Interviewer: How does a binder grip a mostly helical surface where acidic and basic side chains lie among greasy ones? It has to cover the hydrophobic patches without leaving charges buried and unpartnered. Here that surface belongs to a stress-response A/B barrel domain-containing protein from Microbotryomycetes.

The target is: MSTITHFVAFRYKATTSDAEQHLVGSSFLALQDQCEHPQRGGKYLTVTGGRNNSPEGFAKGFEHAWVVTFASEEDRAYYLDHDPAHLKFKELAGQHIEDLFVFDFEQGVF

The starting nanobody is: DVQLVESGGGVVQPGGSLRLSCVASGYTFSRQTFGWYRQAPGKEREKVAHIYGSVGTEYADSAKGRFTISRDESKNTVYLQMNSLRPEDTAAYYCRAFYWDGLRFYWGQGTLVTVSS

Co-folded model of the target and the binder:
Amino acid sequence: MSTITHFVAFRYKATTSDAEQHLVGSSFLALQDQCEHPQRGGKYLTVTGGRNNSPEGFAKGFEHAWVVTFASEEDRAYYLDHDPAHLKFKELAGQHIEDLFVFDFEQGVF
Amino acid sequence: DVQLVESGGGVVQPGGSLRLSCVASGYTFSRQTFGWYRQAPGKEREKVAHIYGSVGTEYADSAKGRFTISRDESKNTVYLQMNSLRPEDTAAYYCRAFYWDGLRFYWGQGTLVTVSS
């Protein structure tokens, strides 16, 4: 069974400070350690991400992005709907972002 | 759209208890988070308790040990059980929902709690 890639990018409100953007960005990275599976225990996802530094100019105003990797659809569903660390993070992010982009895929599936 | 309706406020003596309810109507998703906030006259609105999912709870220091937030997903209702009430708990209490699918916060109209001897 292939892993699921969950791509997320944020565009922040004009009123969001650099410190607040950094808090959101680092809090998203911290989900790798904070999200625990309720039945298996332990960590069930990985997170990598950062600030856009692409020189091509195609980011469309999105400023931070992350890639989250899940082993299964079941793990993704728990993350999206039930994980209390993720739900708390979404509330923090929701105070500061004006828009987001989300795109999920399995490797090589078109 | 989401509407939040609080109930259960009233006048009680110090040491008494109240249970507040917040019924969410309109559209519901499993990804909602809820909180209770309060605002005393002349003060800023402050967090009392949050609930994330079915078991993730968080409390302000002033509420710890006395207040319990819970939810009943089948009724789309969030509760605040308030025990050992004190005069400083006198405030309007507001339910708040965060709705990820629109990046929207929703507030109820509030329910008044008065704690007086």

Designer: The structures and binding effects, however plausible, are computed rather than measured. Numbering runs sequentially along each chain, with no antibody scheme.

Interviewer: The first step changes the binder with E58F in CDR2 and L103I in CDR3. Does it still hold on as well?

Designer: No, it is predicted to hold far less well. E58 starts in a salt bridge with target K88, and L103 rests against target I97 and L100. Phenylalanine gives up the charge, while isoleucine branches closer to the backbone. Either could hurt, but the variant cannot be placed reliably, so the starting design remains the running best.

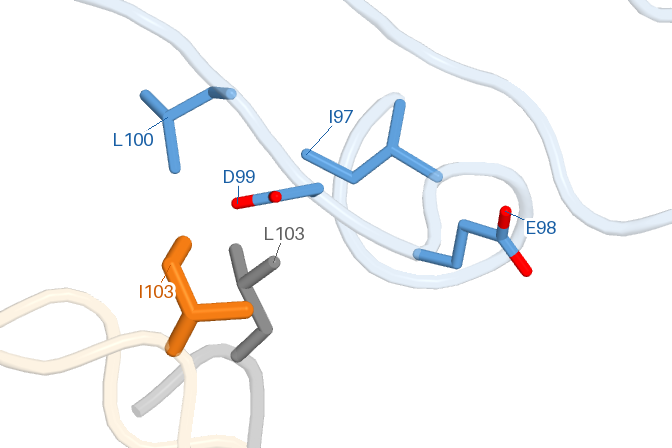
L103I beside target I97 and L100, with the old side chain gray, the new one orange and target residues blue. Throughout, dashed lines are the polar contacts of just the one model drawn; the text goes by what most predictions agree on, which may be fewer bonds.

Interviewer: Could R31N in CDR1 with Y52F in CDR2 weaken the interaction?

Designer: Unlikely; predicted binding stays similar, and neither is kept. N31 loses the salt bridge to target D81. F52 loses tyrosine's hydrogen bond to target E91, but its ring still covers target P84, L87 and K88. Both polar links therefore look dispensable.

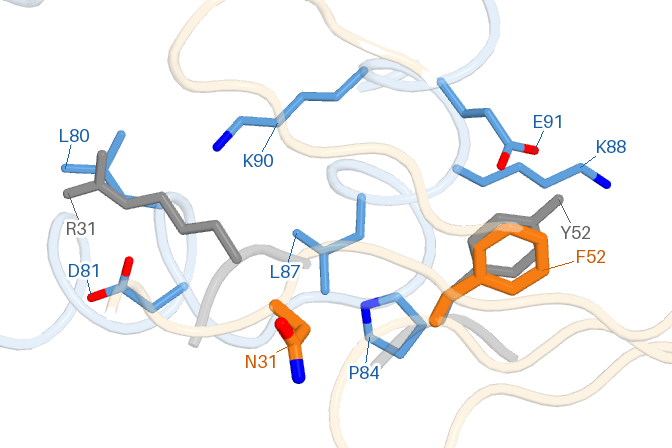
Y52F and R31N, with target D81, P84, L87, K88 and E91.

Interviewer: Is R31M with G56K a gain-of-affinity pair?

Designer: No, predicted affinity falls sharply, and no dependable complex emerges. Methionine cannot form R31's salt bridge, though the previous step tolerates that loss. G56, in CDR2, just grazes target P84, so a long lysine may not fit there, but its effect is not isolated.

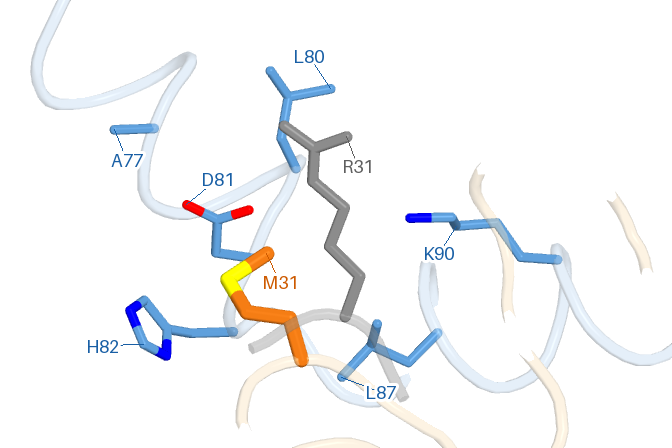
R31M laid onto the earlier design's pose, near target D81 and H82.

Interviewer: Is the interaction likely to be reinforced by H50D?

Designer: No, the prediction is that it is undermined. H50 in CDR2 hydrogen-bonds to target E91, whereas aspartate sets a negative charge beside that glutamate, probably repelling it. The binder's W100 also loses touch with target F10.

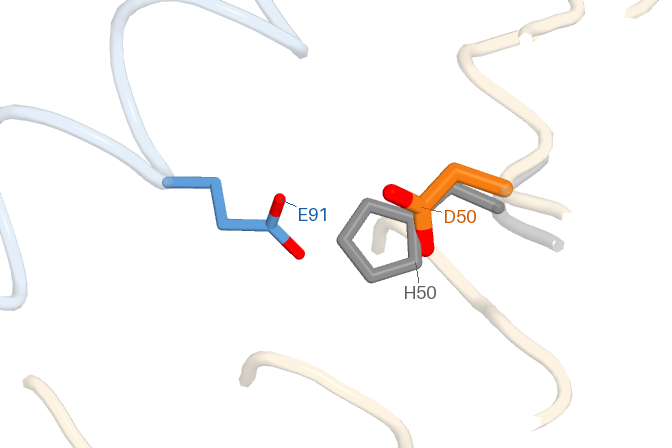
H50D next to target E91.

Interviewer: Does the nanobody bind better with S54E and V55T?

Designer: Yes, better in the prediction, and this becomes the running best. Neither original CDR2 residue engages the target steadily. Now E54 hydrogen-bonds to target H82, while T55 stays unengaged and the binder's H50 loses its bond to target E91. Glutamate's reach plausibly explains the gain, though the two changes arrive together.

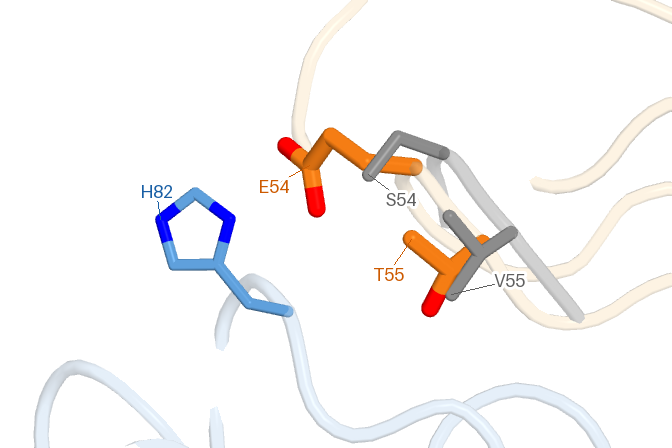
S54E and V55T, with target H82.

Interviewer: With R31I and R96V, is binding tightened or loosened?

Designer: Loosened, as modelled. R31 pairs with target D81, and R96 in CDR3 with target E91; neither hydrophobic replacement finds a lasting contact. The binder's T33 also lets go of target L87 and E91. New contacts from binder Q32 and H50 apparently do not compensate.

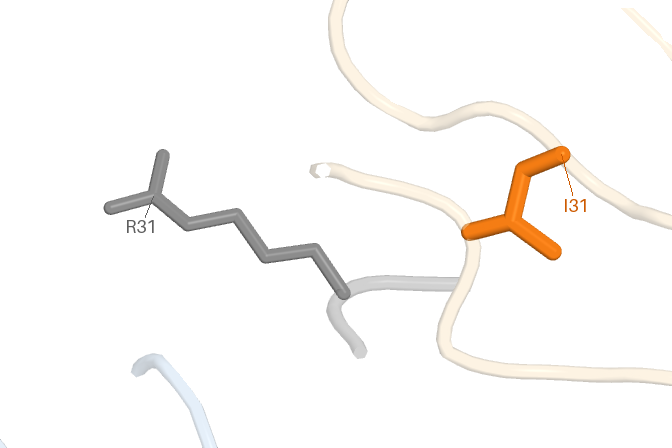
R31I, with the old binder laid onto the new pose and no target residue close enough to draw.

Interviewer: Does the R96K variant hold on as well as the running best?

Designer: Yes, about as well by prediction, so arginine stays. Lysine only brushes target E91 and Q95, without the salt bridge, while binder F105 picks up target G94. Perhaps a positive charge near that glutamate is enough, even without close pairing.

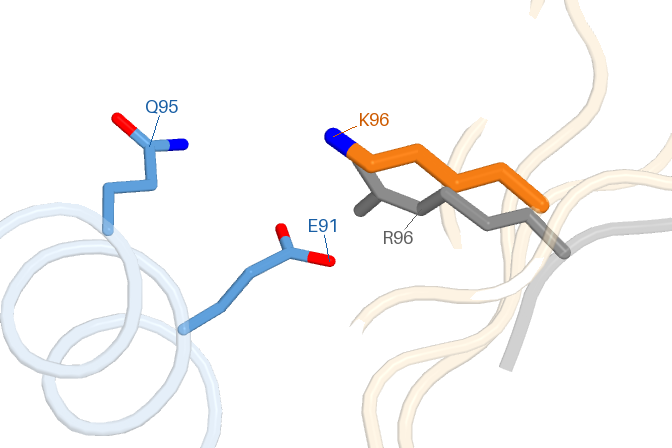
R96K, with target E91 and Q95.

Interviewer: Could L103A weaken the interaction?

Designer: Yes, it is expected to. Leucine reaches target I97 and L100, a hydrophobic patch where a loop runs into a strand. Alanine meets only target G94, and binder W100 slips from target F10. The patch seems to need a longer side chain.

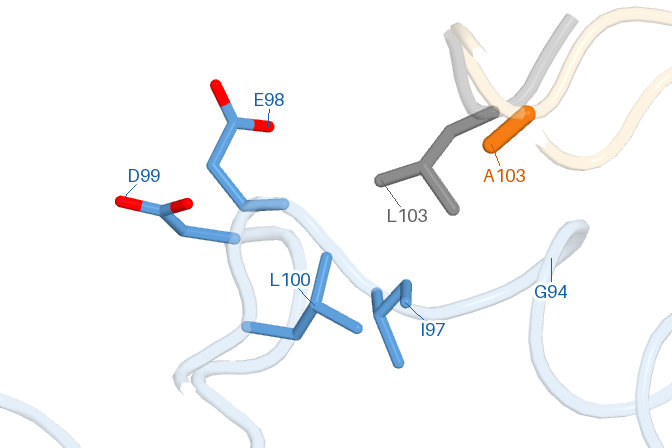
L103A, with target G94, I97 and L100.

Interviewer: Do H50N and L103Q bring a gain in affinity?

Designer: No, they reduce computed affinity. N50 skims target E91, much as histidine does by now. Q103 keeps target I97 but loses L100, and packing also lapses between binder E58 and target K88, and between binder W100 and target F10. Glutamine has length, but its polar tip probably suits this greasy patch poorly.

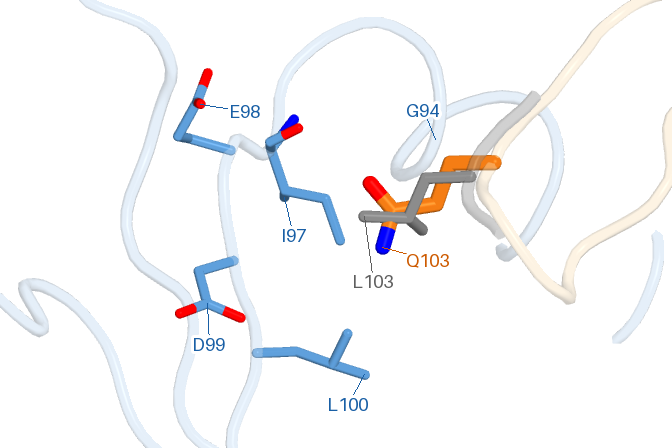
L103Q, with target G94, I97 and L100.

Interviewer: Are Y52D and F98A likely to reinforce the interaction?

Designer: No, they are predicted to undermine it badly, leaving no trustworthy bound arrangement. In the running best, Y52 lies across target P84, L87, K88 and E91, and F98 in CDR3 covers target K90, E91 and G94. Rings can pack against the carbon stems of charged side chains, and removing both presumably strips away much of the helix's cover.

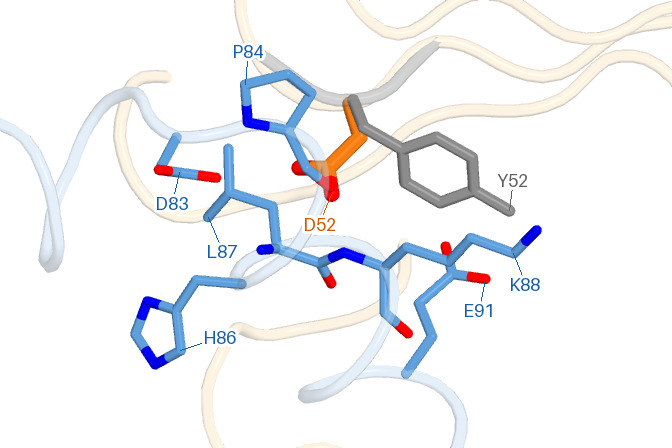
Y52D laid onto the earlier design's pose, near target P84, L87, K88 and E91.

Interviewer: Does the nanobody bind better with Q32L?

Designer: Yes, predicted binding improves, and L32 joins E54 and T55 in the running best. Neither glutamine nor leucine at this CDR1 position touches the target consistently, so the contacts do not explain it. An effect on the loop's own shape is one possibility.

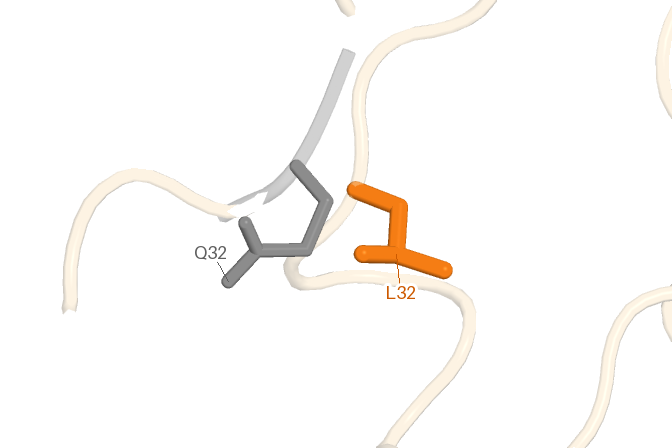
Q32L, with no target residue near enough to show.

Interviewer: With T55N and F98Y, is binding tightened or loosened?

Designer: Greatly loosened, the prediction says. N55 loses threonine's faint touch on target P84. Y98 keeps target E91 but gives up K90 and G94. The added hydroxyl may not fit where phenylalanine sits against the helix, although T55N could share the blame.

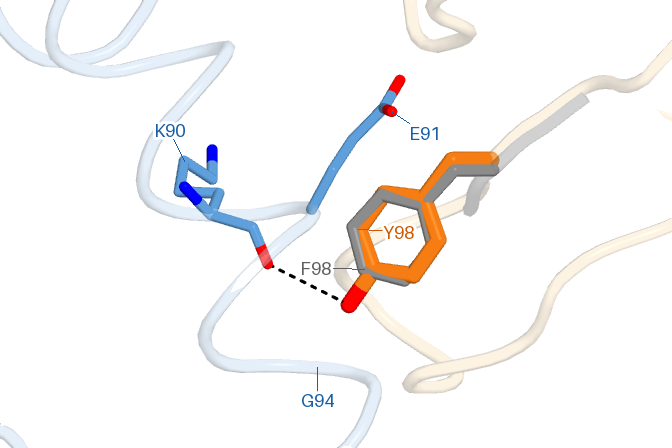
F98Y, with target K90, E91 and G94.

Interviewer: Does the binder still hold on as well with D101R and G102A?

Designer: Yes, and it is predicted to hold even better, so both enter the running best. These CDR3 positions have no steady partner before or after, leaving the gain unexplained by contacts. Alanine might stiffen the loop, or reversing the charge might suit the site's acidic residues from a distance.

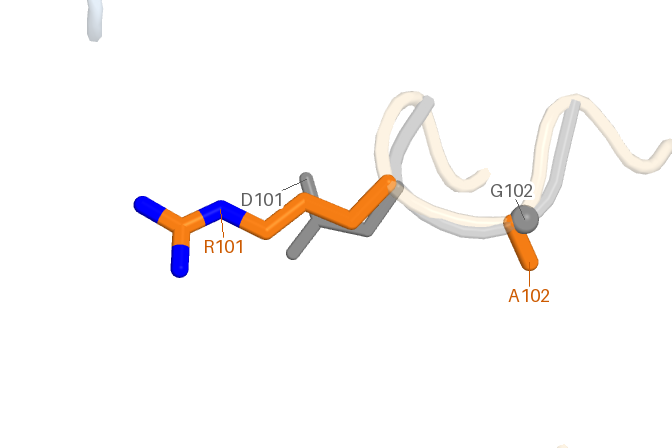
D101R and G102A, with no target residue within drawing range.

Interviewer: Could G56S with R96L weaken the interaction?

Designer: Yes, the expected weakening is large. S56 settles more fully against target P84, and binder H50 regains its hydrogen bond to target E91, but L96 forfeits the salt bridge to that glutamate. Variants with valine or leucine at 96 suffer while lysine is tolerated, which points to charge, although neither neutral residue is tried alone.

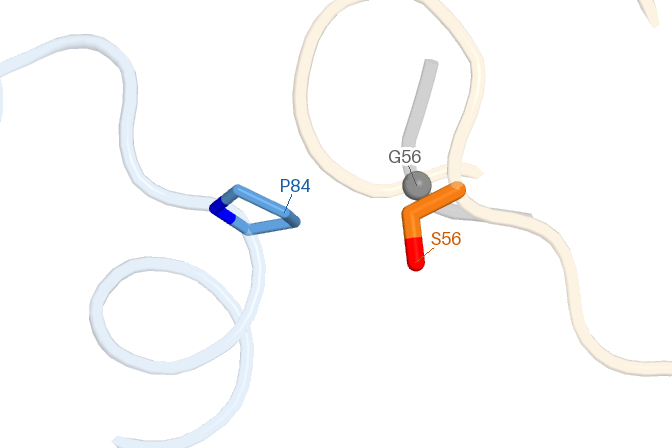
G56S beside target P84.

Interviewer: Is E54D with F105Y a gain in affinity?

Designer: No, modelled affinity drops. Aspartate, a carbon shorter, loses the hydrogen bond to target H82. In CDR3, F105 leans on target E91 and Q95; tyrosine keeps the latter but trades packing on the glutamate for a hydrogen bond to its backbone. That new bond seemingly does not cover the losses.

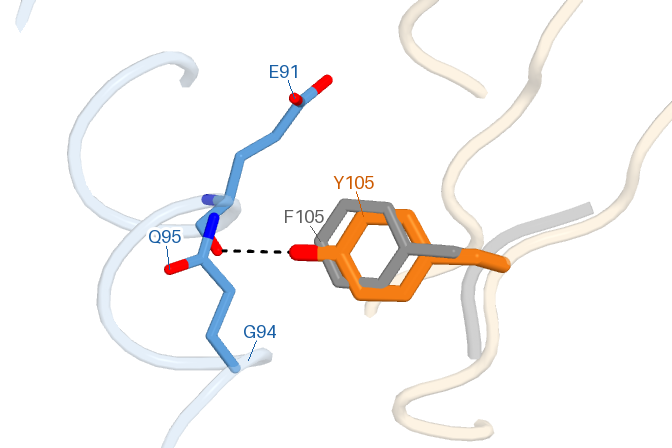
F105Y, with target E91, G94 and Q95.

Interviewer: Is the interaction likely to be reinforced by G53L and F105H?

Designer: No, it is severely undermined in the prediction. G53 in CDR2 grazes target L87, and bulky leucine adds only a graze of target D81. Binder E54 gains packing on target H82, but Y52 comes off target P84, suggesting a shifted loop. The more polar H105 merely skims target G94 and Q95. Either change could be responsible.

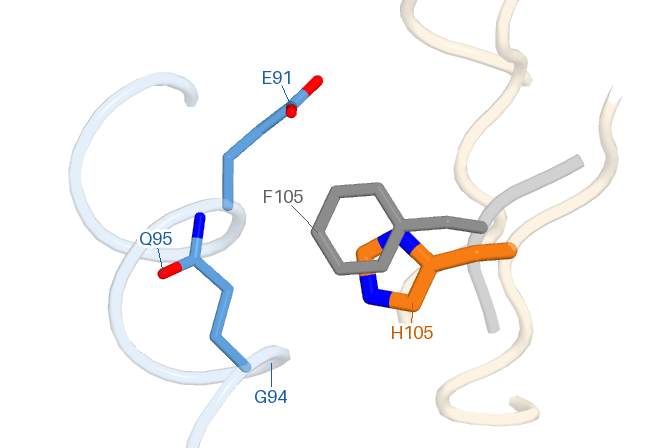
F105H, with target E91, G94 and Q95.

Interviewer: Does the nanobody bind better with Y52D and F98N?

Designer: No, predicted binding is far worse, with no reliable placement on the target. The same two rings leave the helix, and asparagine rescues the pair no more than alanine does. Since both variants carry Y52D, which may also repel target E91, the two positions cannot be weighed separately.

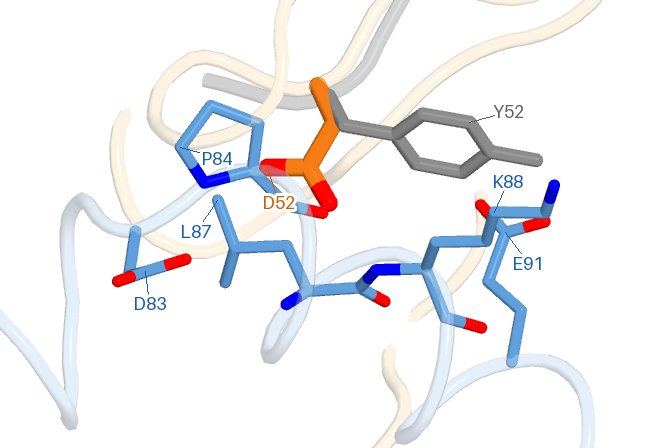
Y52D superimposed on the earlier design's pose, with target P84, L87, K88 and E91.

Interviewer: Which design comes out best overall?

Designer: The one carrying Q32L, S54E, V55T, D101R and G102A. It is predicted to bind far better than the start, with a confidently modelled interface.

Its sequence is: DVQLVESGGGVVQPGGSLRLSCVASGYTFSRLTFGWYRQAPGKEREKVAHIYGETGTEYADSAKGRFTISRDESKNTVYLQMNSLRPEDTAAYYCRAFYWRALRFYWGQGTLVTVSS

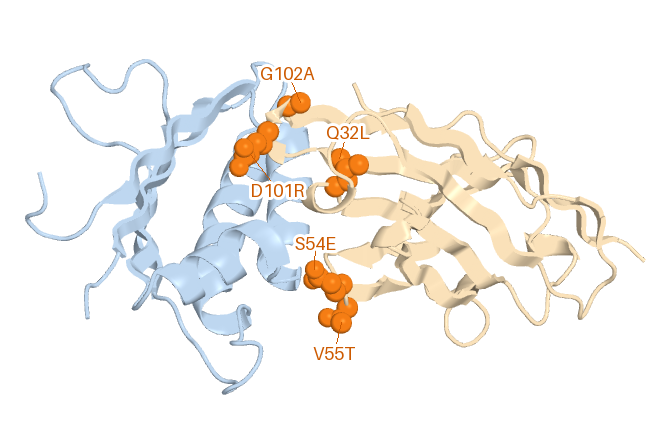
The whole final complex, with the target pale blue, the binder pale orange and side chains that differ from the start as orange spheres.

Interviewer: So what does this target want from a binder?

Designer: The predictions favor aromatic cover along the helix: tyrosine or phenylalanine at binder position 52, and phenylalanine at 98 and 105. They favor leucine at 103 against target I97 and L100. Binder W100, never varied, spans that patch along with target F10, K90 and A93.

Around this core, they favor matched polar partners: a positive charge at 96 and a hydrogen bond from T33 for target E91, E58 for target K88, and a glutamate at 54 reaching target H82. Loop positions outside the interface count too, with L32 and the pair R101 and A102 preferred.

They disfavor an acid at binder position 50 and a small side chain at 103. Judging from paired changes only, they also discourage removing or adding polarity to the rings at 98 and 105, an acid at 52, a polar residue at 103, a neutral one at 96, and bulk in place of the glycines at 53 and 56.